The site on dynein light chain posed a problem of mixed chemistry: nonpolar side chains lay among charged groups, amides and exposed backbone. A binder had to cover the greasy surface while replacing the hydrogen bonds that neighboring polar groups would otherwise make with water.

The target sequence was: MPGQNEKEAVPSKDQVDAQVKSADMSDEMQQEAIEIAQEAMLKFNIEKDIAQHIKKTFDDRKGPTWHCIVGRNFGSFVTHETKHFIYFYLGHCAILLFKTQ

The starting nanobody was: QVQLVESGGGLVQAGGSLRLSCAASGLVSRIGLMAWFRRAPGKEREFVAAINLNYDVTYYADSVKGRFTISRDHAKNTVSLQMNSLRPEDTAVYYCAARAPRSRRAGLDEESFDYWGQGTRVTVSA

Folding the sequences together gives this model.
Amino acid sequence: MPGQNEKEAVPSKDQVDAQVKSADMSDEMQQEAIEIAQEAMLKFNIEKDIAQHIKKTFDDRKGPTWHCIVGRNFGSFVTHETKHFIYFYLGHCAILLFKTQ
Amino acid sequence: QVQLVESGGGLVQAGGSLRLSCAASGLVSRIGLMAWFRRAPGKEREFVAAINLNYDVTYYADSVKGRFTISRDHAKNTVSLQMNSLRPEDTAVYYCAARAPRSRRAGLDEESFDYWGQGTRVTVSA
């Protein structure tokens, strides 16, 4: 798909070390989560601050209530609203993002 | 308290490759992000590439995507810039830069970086 991932001004998934491990989420929203996480990791270096930025941005744009965990190797078990769950890596950073009522 | 030393600059023909290295010393535990900037003759210093040292997340200027690769050696506090498919417009002095973790309002502009090397010259001949 040559023209789709060449030198565009808009961020793309193929320019970054993103790896979606598990998702119940639309492709558009998955891309938004990745972009917001990239921005958060540029602005903040502390995992708590990165998670807070992602959560607050999603709350503002998509409505409450979102939850975000940022770290390395962790286990998790959560209940989430259908179509509102993503677990992905950005580089070596694991990011869990999901919505509850 | 942090010293950055670049190496690997030189003269190379267009289409060629060069690998720059930046070694960090001193209080290196205070570094969260390392980056390369460059200053071409008659121009202001511009961002080239960055790597988050905690998670190896990378960022690139549009002008170098697909041609340059930033990487780091976790054991040596060294960051490298592999430059492939070089063009004459890549001719510049290349600077290594770094900043501490916990920056509250951080971007990729040069004012966001606390430590700077003295630069290494790269010349790409036509």

All structures and binding effects were predicted by computation, and none was measured. Residues were numbered sequentially along each chain, not by an antibody scheme. Each mutant was made from, and compared with, the baseline, meaning the best design so far.

R102H and R104Y replaced CDR3 arginines that only grazed the target, the former at Asn45 and the latter at Lys43 and Phe44. Predicted binding was essentially unchanged, and the baseline stayed. His102 still grazed Asn45 and Tyr104 found no steady partner, suggesting that both positions were peripheral.

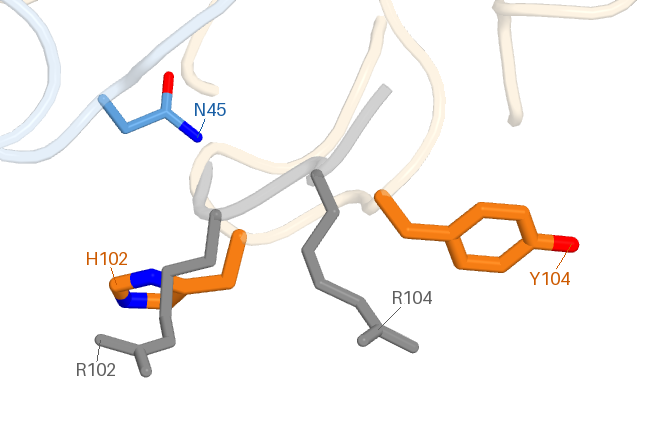
R102H and R104Y are shown near target Asn45, with old side chains gray, new ones orange and target residues blue. The close-ups each come from a single predicted structure, whose polar contacts are dashed; the text follows the consensus of the predictions, so the two can differ.

Y55W enlarged a CDR2 tyrosine that lay against target Met41, Glu47, Arg72, His92 and Cys93 and hydrogen-bonded to Glu47, while P101Y replaced a proline that brushed target Asn45. Predicted affinity rose, and both were kept. Trp55 gave up the Glu47 bond but retained a backbone bond to His92 and reached target Ile50. Tyr101 packed against Asn45 and bonded to it through its backbone, and binder Asn52 and Asn54 gained hydrogen bonds. Fuller packing at either mutated position could have been responsible.

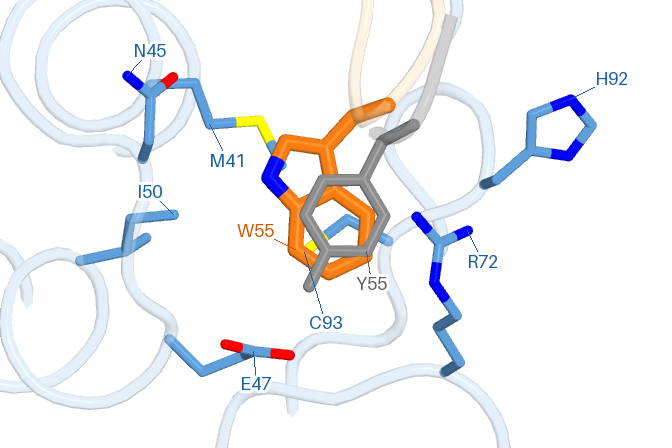
Y55W is shown among target Met41, Asn45, Glu47, Ile50, Arg72, His92 and Cys93.

W55K replaced that pocket-filling tryptophan, and T58H a threonine hydrogen-bonded to target Asp17. The calculation strongly disfavored the pair and could not place the binder reliably. Putting a charge in a partly nonpolar pocket was one plausible cost, and disturbing the Asp17 bonds another.

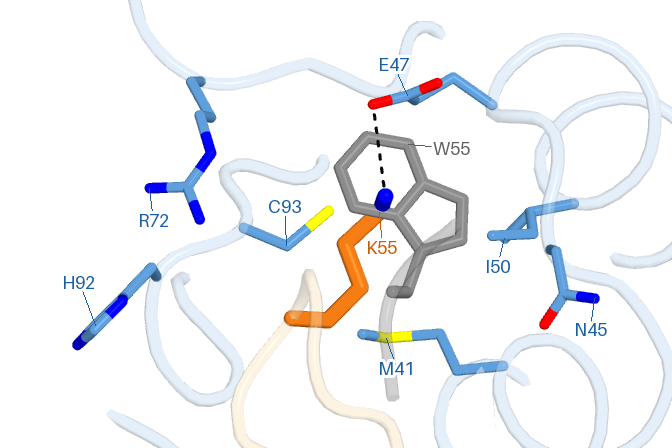
W55K is shown with target Met41, Asn45, Glu47, Ile50, Arg72, His92 and Cys93.

G107T added a side chain to a CDR3 glycine that skimmed target Leu42. Predicted affinity held about level, and glycine was retained. Thr107 made no lasting contact, so it apparently had little to offer.

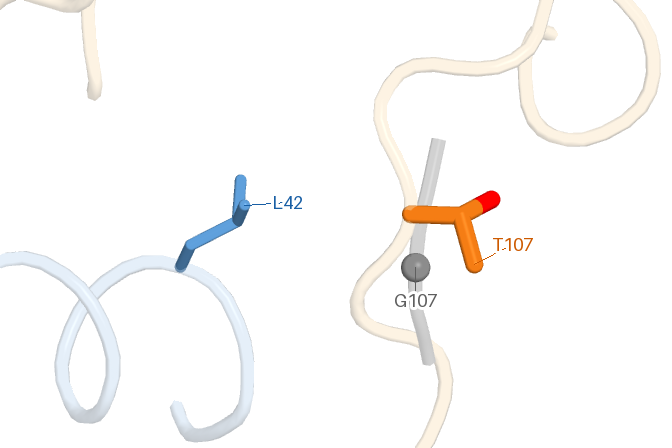
G107T is shown beside target Leu42.

N54I removed an amide hydrogen-bonded to target Arg72, and A106K lengthened an alanine resting on target Lys43. This mutant outperformed the baseline in silico and replaced it. Ile54 kept a backbone bond to Arg72 and added packing against target Asn45, while Lys106 stayed on Lys43. The new packing may have outweighed the lost side-chain bond, although neither mutation was tested alone.

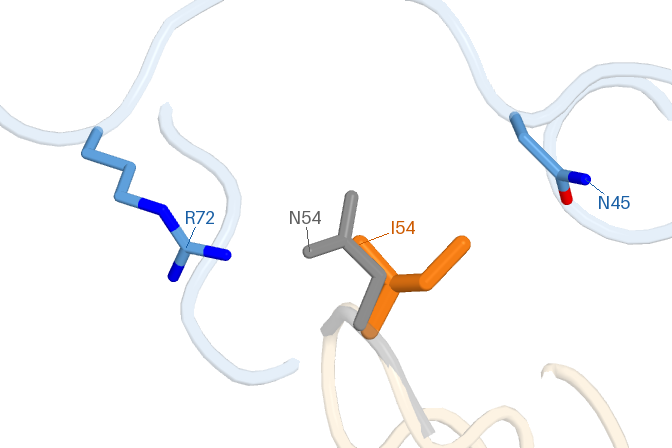
N54I is shown with target Asn45 and Arg72.

I54D and W55T changed the isoleucine against target Asn45 and the tryptophan against target Met41, Glu47, Arg72, His92 and Cys93. Predicted binding was greatly reduced, and no dependable binding mode emerged. Threonine was probably too small for the pocket, and aspartate may have been costly to shield from water.

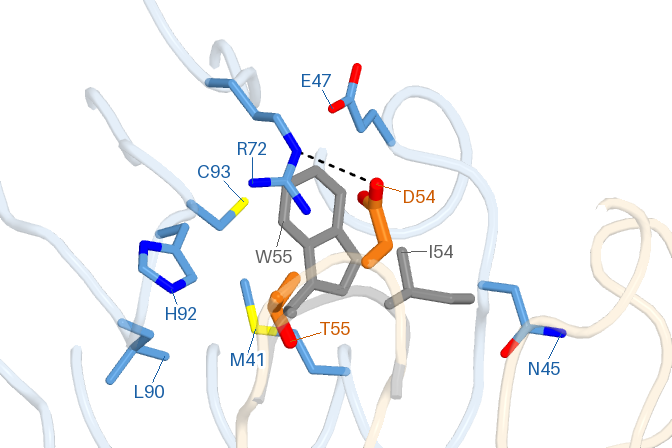
I54D and W55T are shown with target Met41, Asn45, Glu47, Arg72, Leu90, His92 and Cys93.

K106H and G107N altered the lysine on target Lys43 and the glycine near target Leu42. The combination was computed to be unfavorable. His106 still met Lys43, and Asn107 had no stable partner; these small contact changes did not explain the decline.

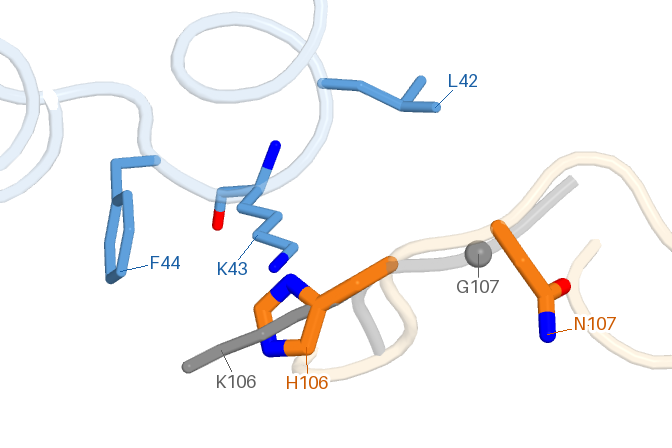
K106H and G107N are shown with target Leu42, Lys43 and Phe44.

Y59M replaced a CDR2 tyrosine that packed against target Gln38 and Leu42 and hydrogen-bonded to the backbone of both. Predicted affinity fell sharply, leaving the binder's position uncertain. Methionine lacked both ring and hydroxyl, so nonpolar character alone seemed insufficient against this helix.

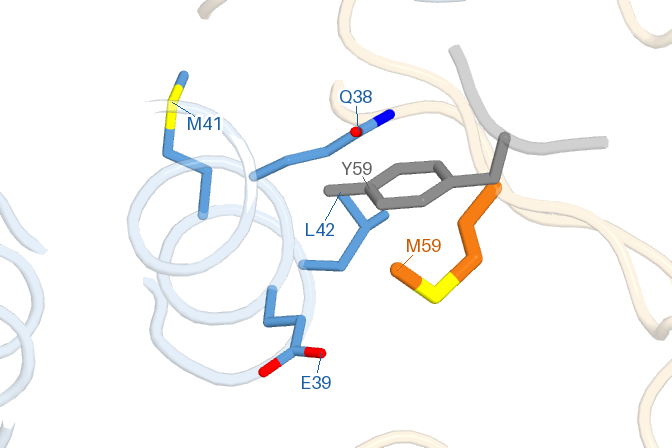
Y59M is shown with target Gln38, Glu39, Met41 and Leu42.

Y59K exchanged the same helix-binding tyrosine for a flexible cation. The mutant underperformed by a wide margin in silico. Lys59 kept only the packing on target Leu42, the binder shifted, and its Thr58 lost the bonds to target Asp17. Tyrosine therefore appeared to position its neighbor as well as make its own contacts.

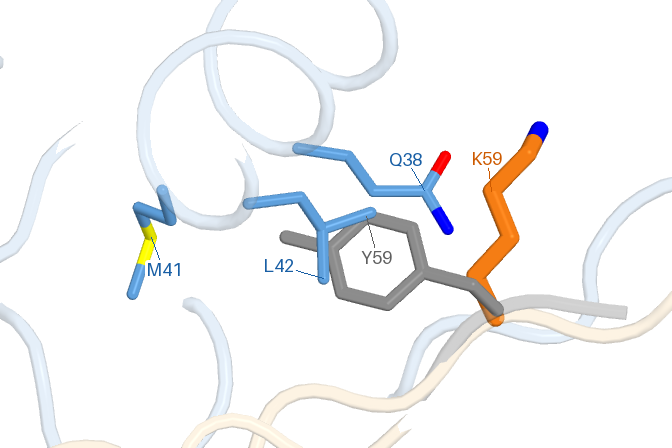
Y59K is shown with target Gln38, Met41 and Leu42.

G32A added a methyl group to a CDR1 glycine with no persistent target contact. Predicted binding improved, making this the baseline. Ala32 merely brushed target Asn45, but binder Trp55 regained target Ile50, a contact that had lapsed, and binder Gly107 formed a backbone-to-backbone bond with target Leu42. The benefit was probably indirect, perhaps through a less flexible loop.

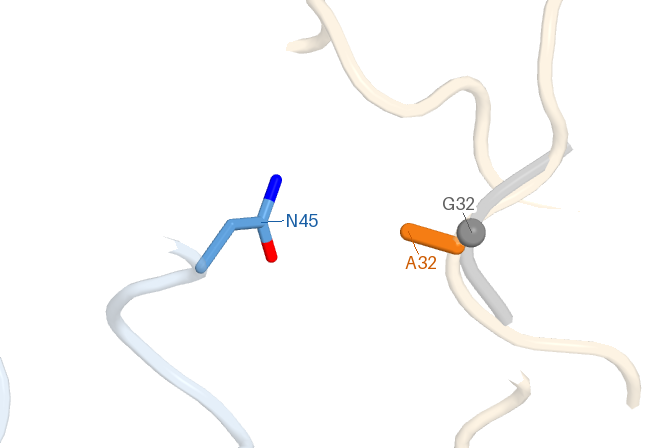
G32A is shown near target Asn45.

T58N and Y59Q changed the threonine bonded to target Asp17 and the tyrosine against target Gln38 and Leu42. Together they were computed to be highly unfavorable. The binder moved, Asn58 lost Asp17, and Gln59 retained only Leu42; binder Trp55 also lost its backbone bond to target His92. Given the earlier substitutions at position 59, losing tyrosine may have been enough.

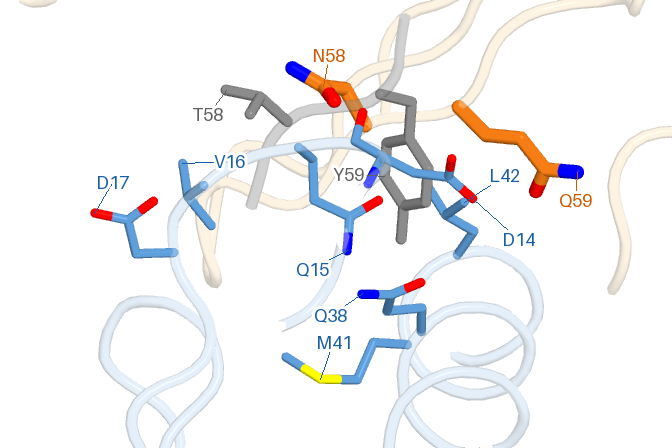
T58N and Y59Q are shown with target Asp14, Gln15, Val16, Asp17, Gln38, Met41 and Leu42.

K106R and L108I exchanged residues packed against target Lys43 and Leu42, respectively. There was a large fall in predicted affinity. Arg106 lay against target Phe44 instead, and Ile108 stayed on Leu42, but the binder lost its Gly107 backbone bond and the contact between its Trp55 and target Ile50. This stretch of CDR3 seemed sensitive to shape even when charge and hydrophobicity were preserved.

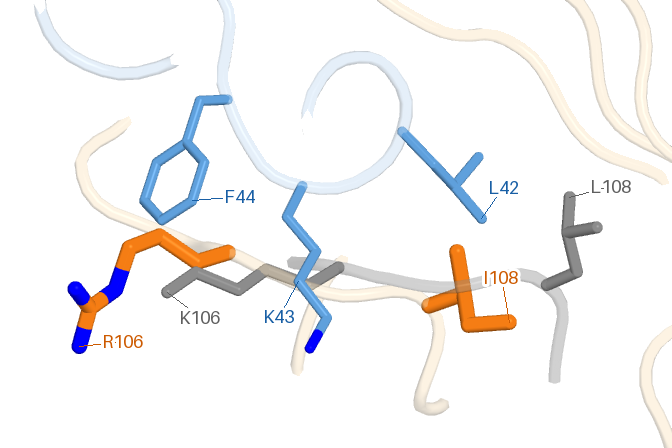
K106R and L108I are shown with target Leu42, Lys43 and Phe44.

R99M replaced an arginine bonded to the backbone of target Leu42, and Y101R the tyrosine lying on target Asn45. Predicted binding was reduced. Met99 scarcely reached Leu42, Arg101 kept the backbone bond to Asn45 without the packing, and binder Gly107 lost its bond. Any of these losses could have contributed.

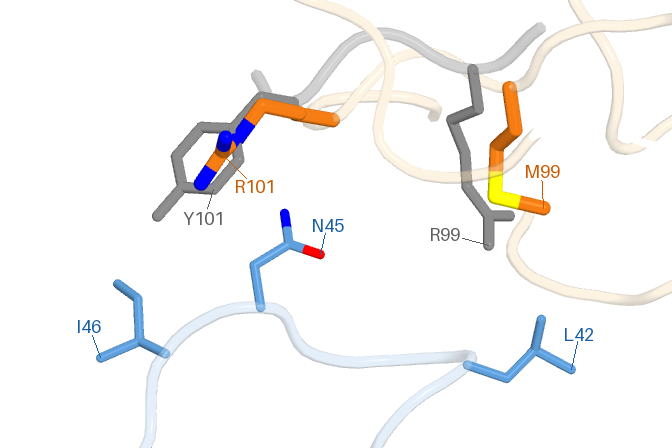
R99M and Y101R are shown with target Leu42, Asn45 and Ile46.

Y101P restored proline in place of the tyrosine on target Asn45, while K106F replaced the lysine on target Lys43. The mutant was heavily disfavored by the calculation. Phe106 maintained its packing, but Pro101 lost both packing and hydrogen bond, and the binder's Gly107 bond disappeared. Proline's lack of a backbone NH offered one explanation, though phenylalanine could have shared the blame.

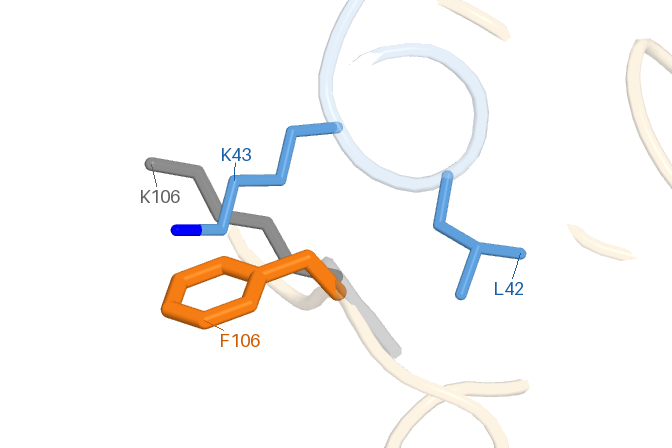
K106F is shown with target Leu42 and Lys43.

G107M and L108R changed two partners of target Leu42, the glycine bonded to its backbone and the leucine packed against it. Predicted affinity dropped steeply. In a shifted complex, Met107 touched Leu42, Arg108 had no steady contact, and binder Lys106 left target Lys43. A charged group probably suited this nonpolar contact poorly.

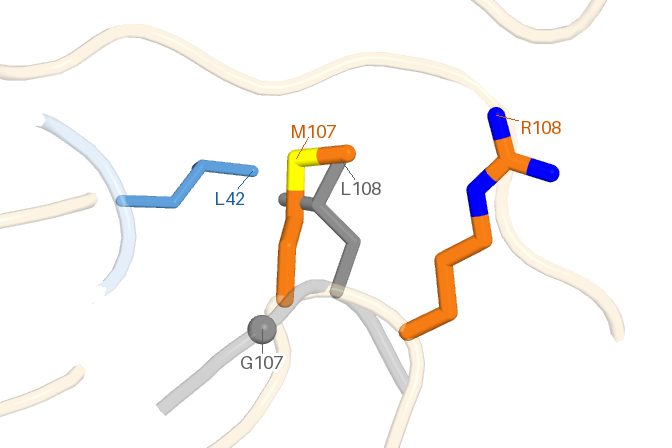
G107M and L108R are shown beside target Leu42.

D56I replaced a CDR2 aspartate that both packed against and hydrogen-bonded to target His92. The calculation found little difference, so the baseline stood. Ile56 preserved the packing alone, suggesting that the bond was dispensable or offset by nonpolar contact.

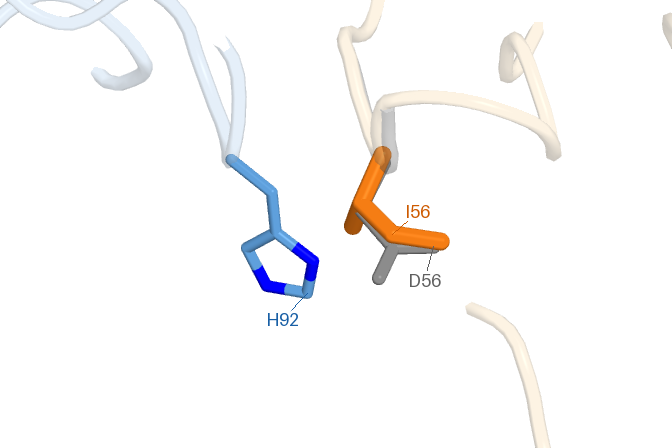
D56I is shown beside target His92.

A32I enlarged the alanine that grazed target Asn45, and L108R replaced the leucine on target Leu42. Predicted binding was much weaker. Ile32 still only grazed Asn45, Arg108 hardly met Leu42, and both contacts gained elsewhere with G32A vanished. Arg108 was the common suspect in two poor mutants, but it was never isolated.

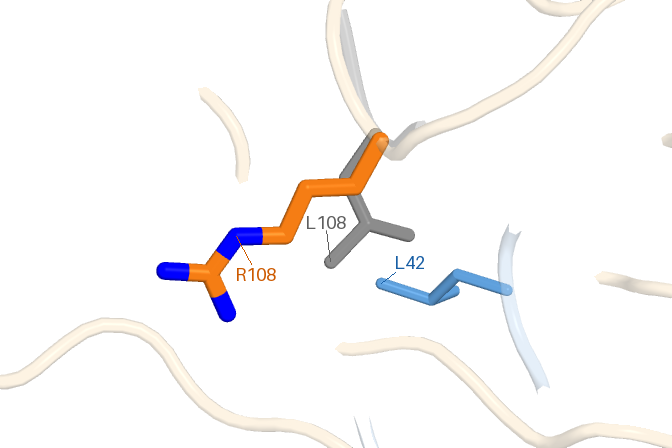
L108R is shown beside target Leu42.

The best design carried G32A, N54I, Y55W, P101Y and A106K. It far outperformed the start in silico, and its interface was predicted with confidence.

Its sequence was: QVQLVESGGGLVQAGGSLRLSCAASGLVSRIALMAWFRRAPGKEREFVAAINLIWDVTYYADSVKGRFTISRDHAKNTVSLQMNSLRPEDTAVYYCAARAYRSRRKGLDEESFDYWGQGTRVTVSA

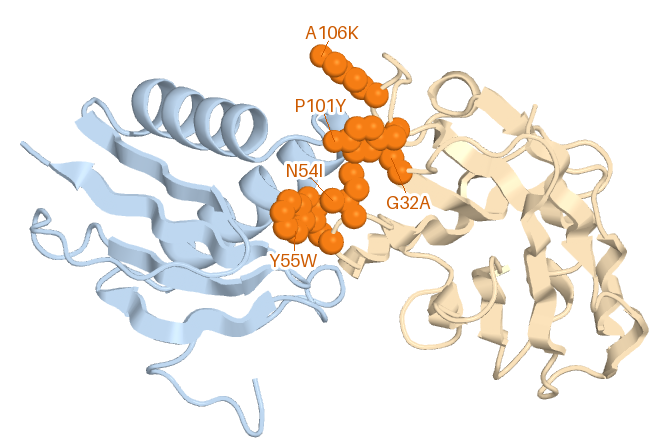
The final complex is shown with the target pale blue, the binder pale orange and side chains that differ from the start as orange spheres.

Overall, the predictions favored two aromatic anchors in the binder's CDR2: tryptophan at 55, in the pocket around target Met41, Ile50 and His92, and tyrosine at 59, against target Gln38 and Leu42. Tyr59 had the clearest support, since it was replaced on its own. Around these anchors, the preferred binder used Ile54 and Tyr101 to cover target Asn45, Val57 to pack against target Met41 and Leu90, and Thr58 to hydrogen-bond to target Asp17. Its CDR3 held target Leu42 through hydrogen bonds from Arg99 and Gly107 and nonpolar contact from Leu108, with Lys106 alongside on target Lys43. A small alanine was favored at binder position 32, while 56, 102 and 104 tolerated the changes tried. The calculations argued against replacing Tyr59 and, on the evidence of paired mutations only, against small or charged residues at 55, arginine at 108, removing Arg99 or Tyr101, and further reshaping of positions 106 to 108.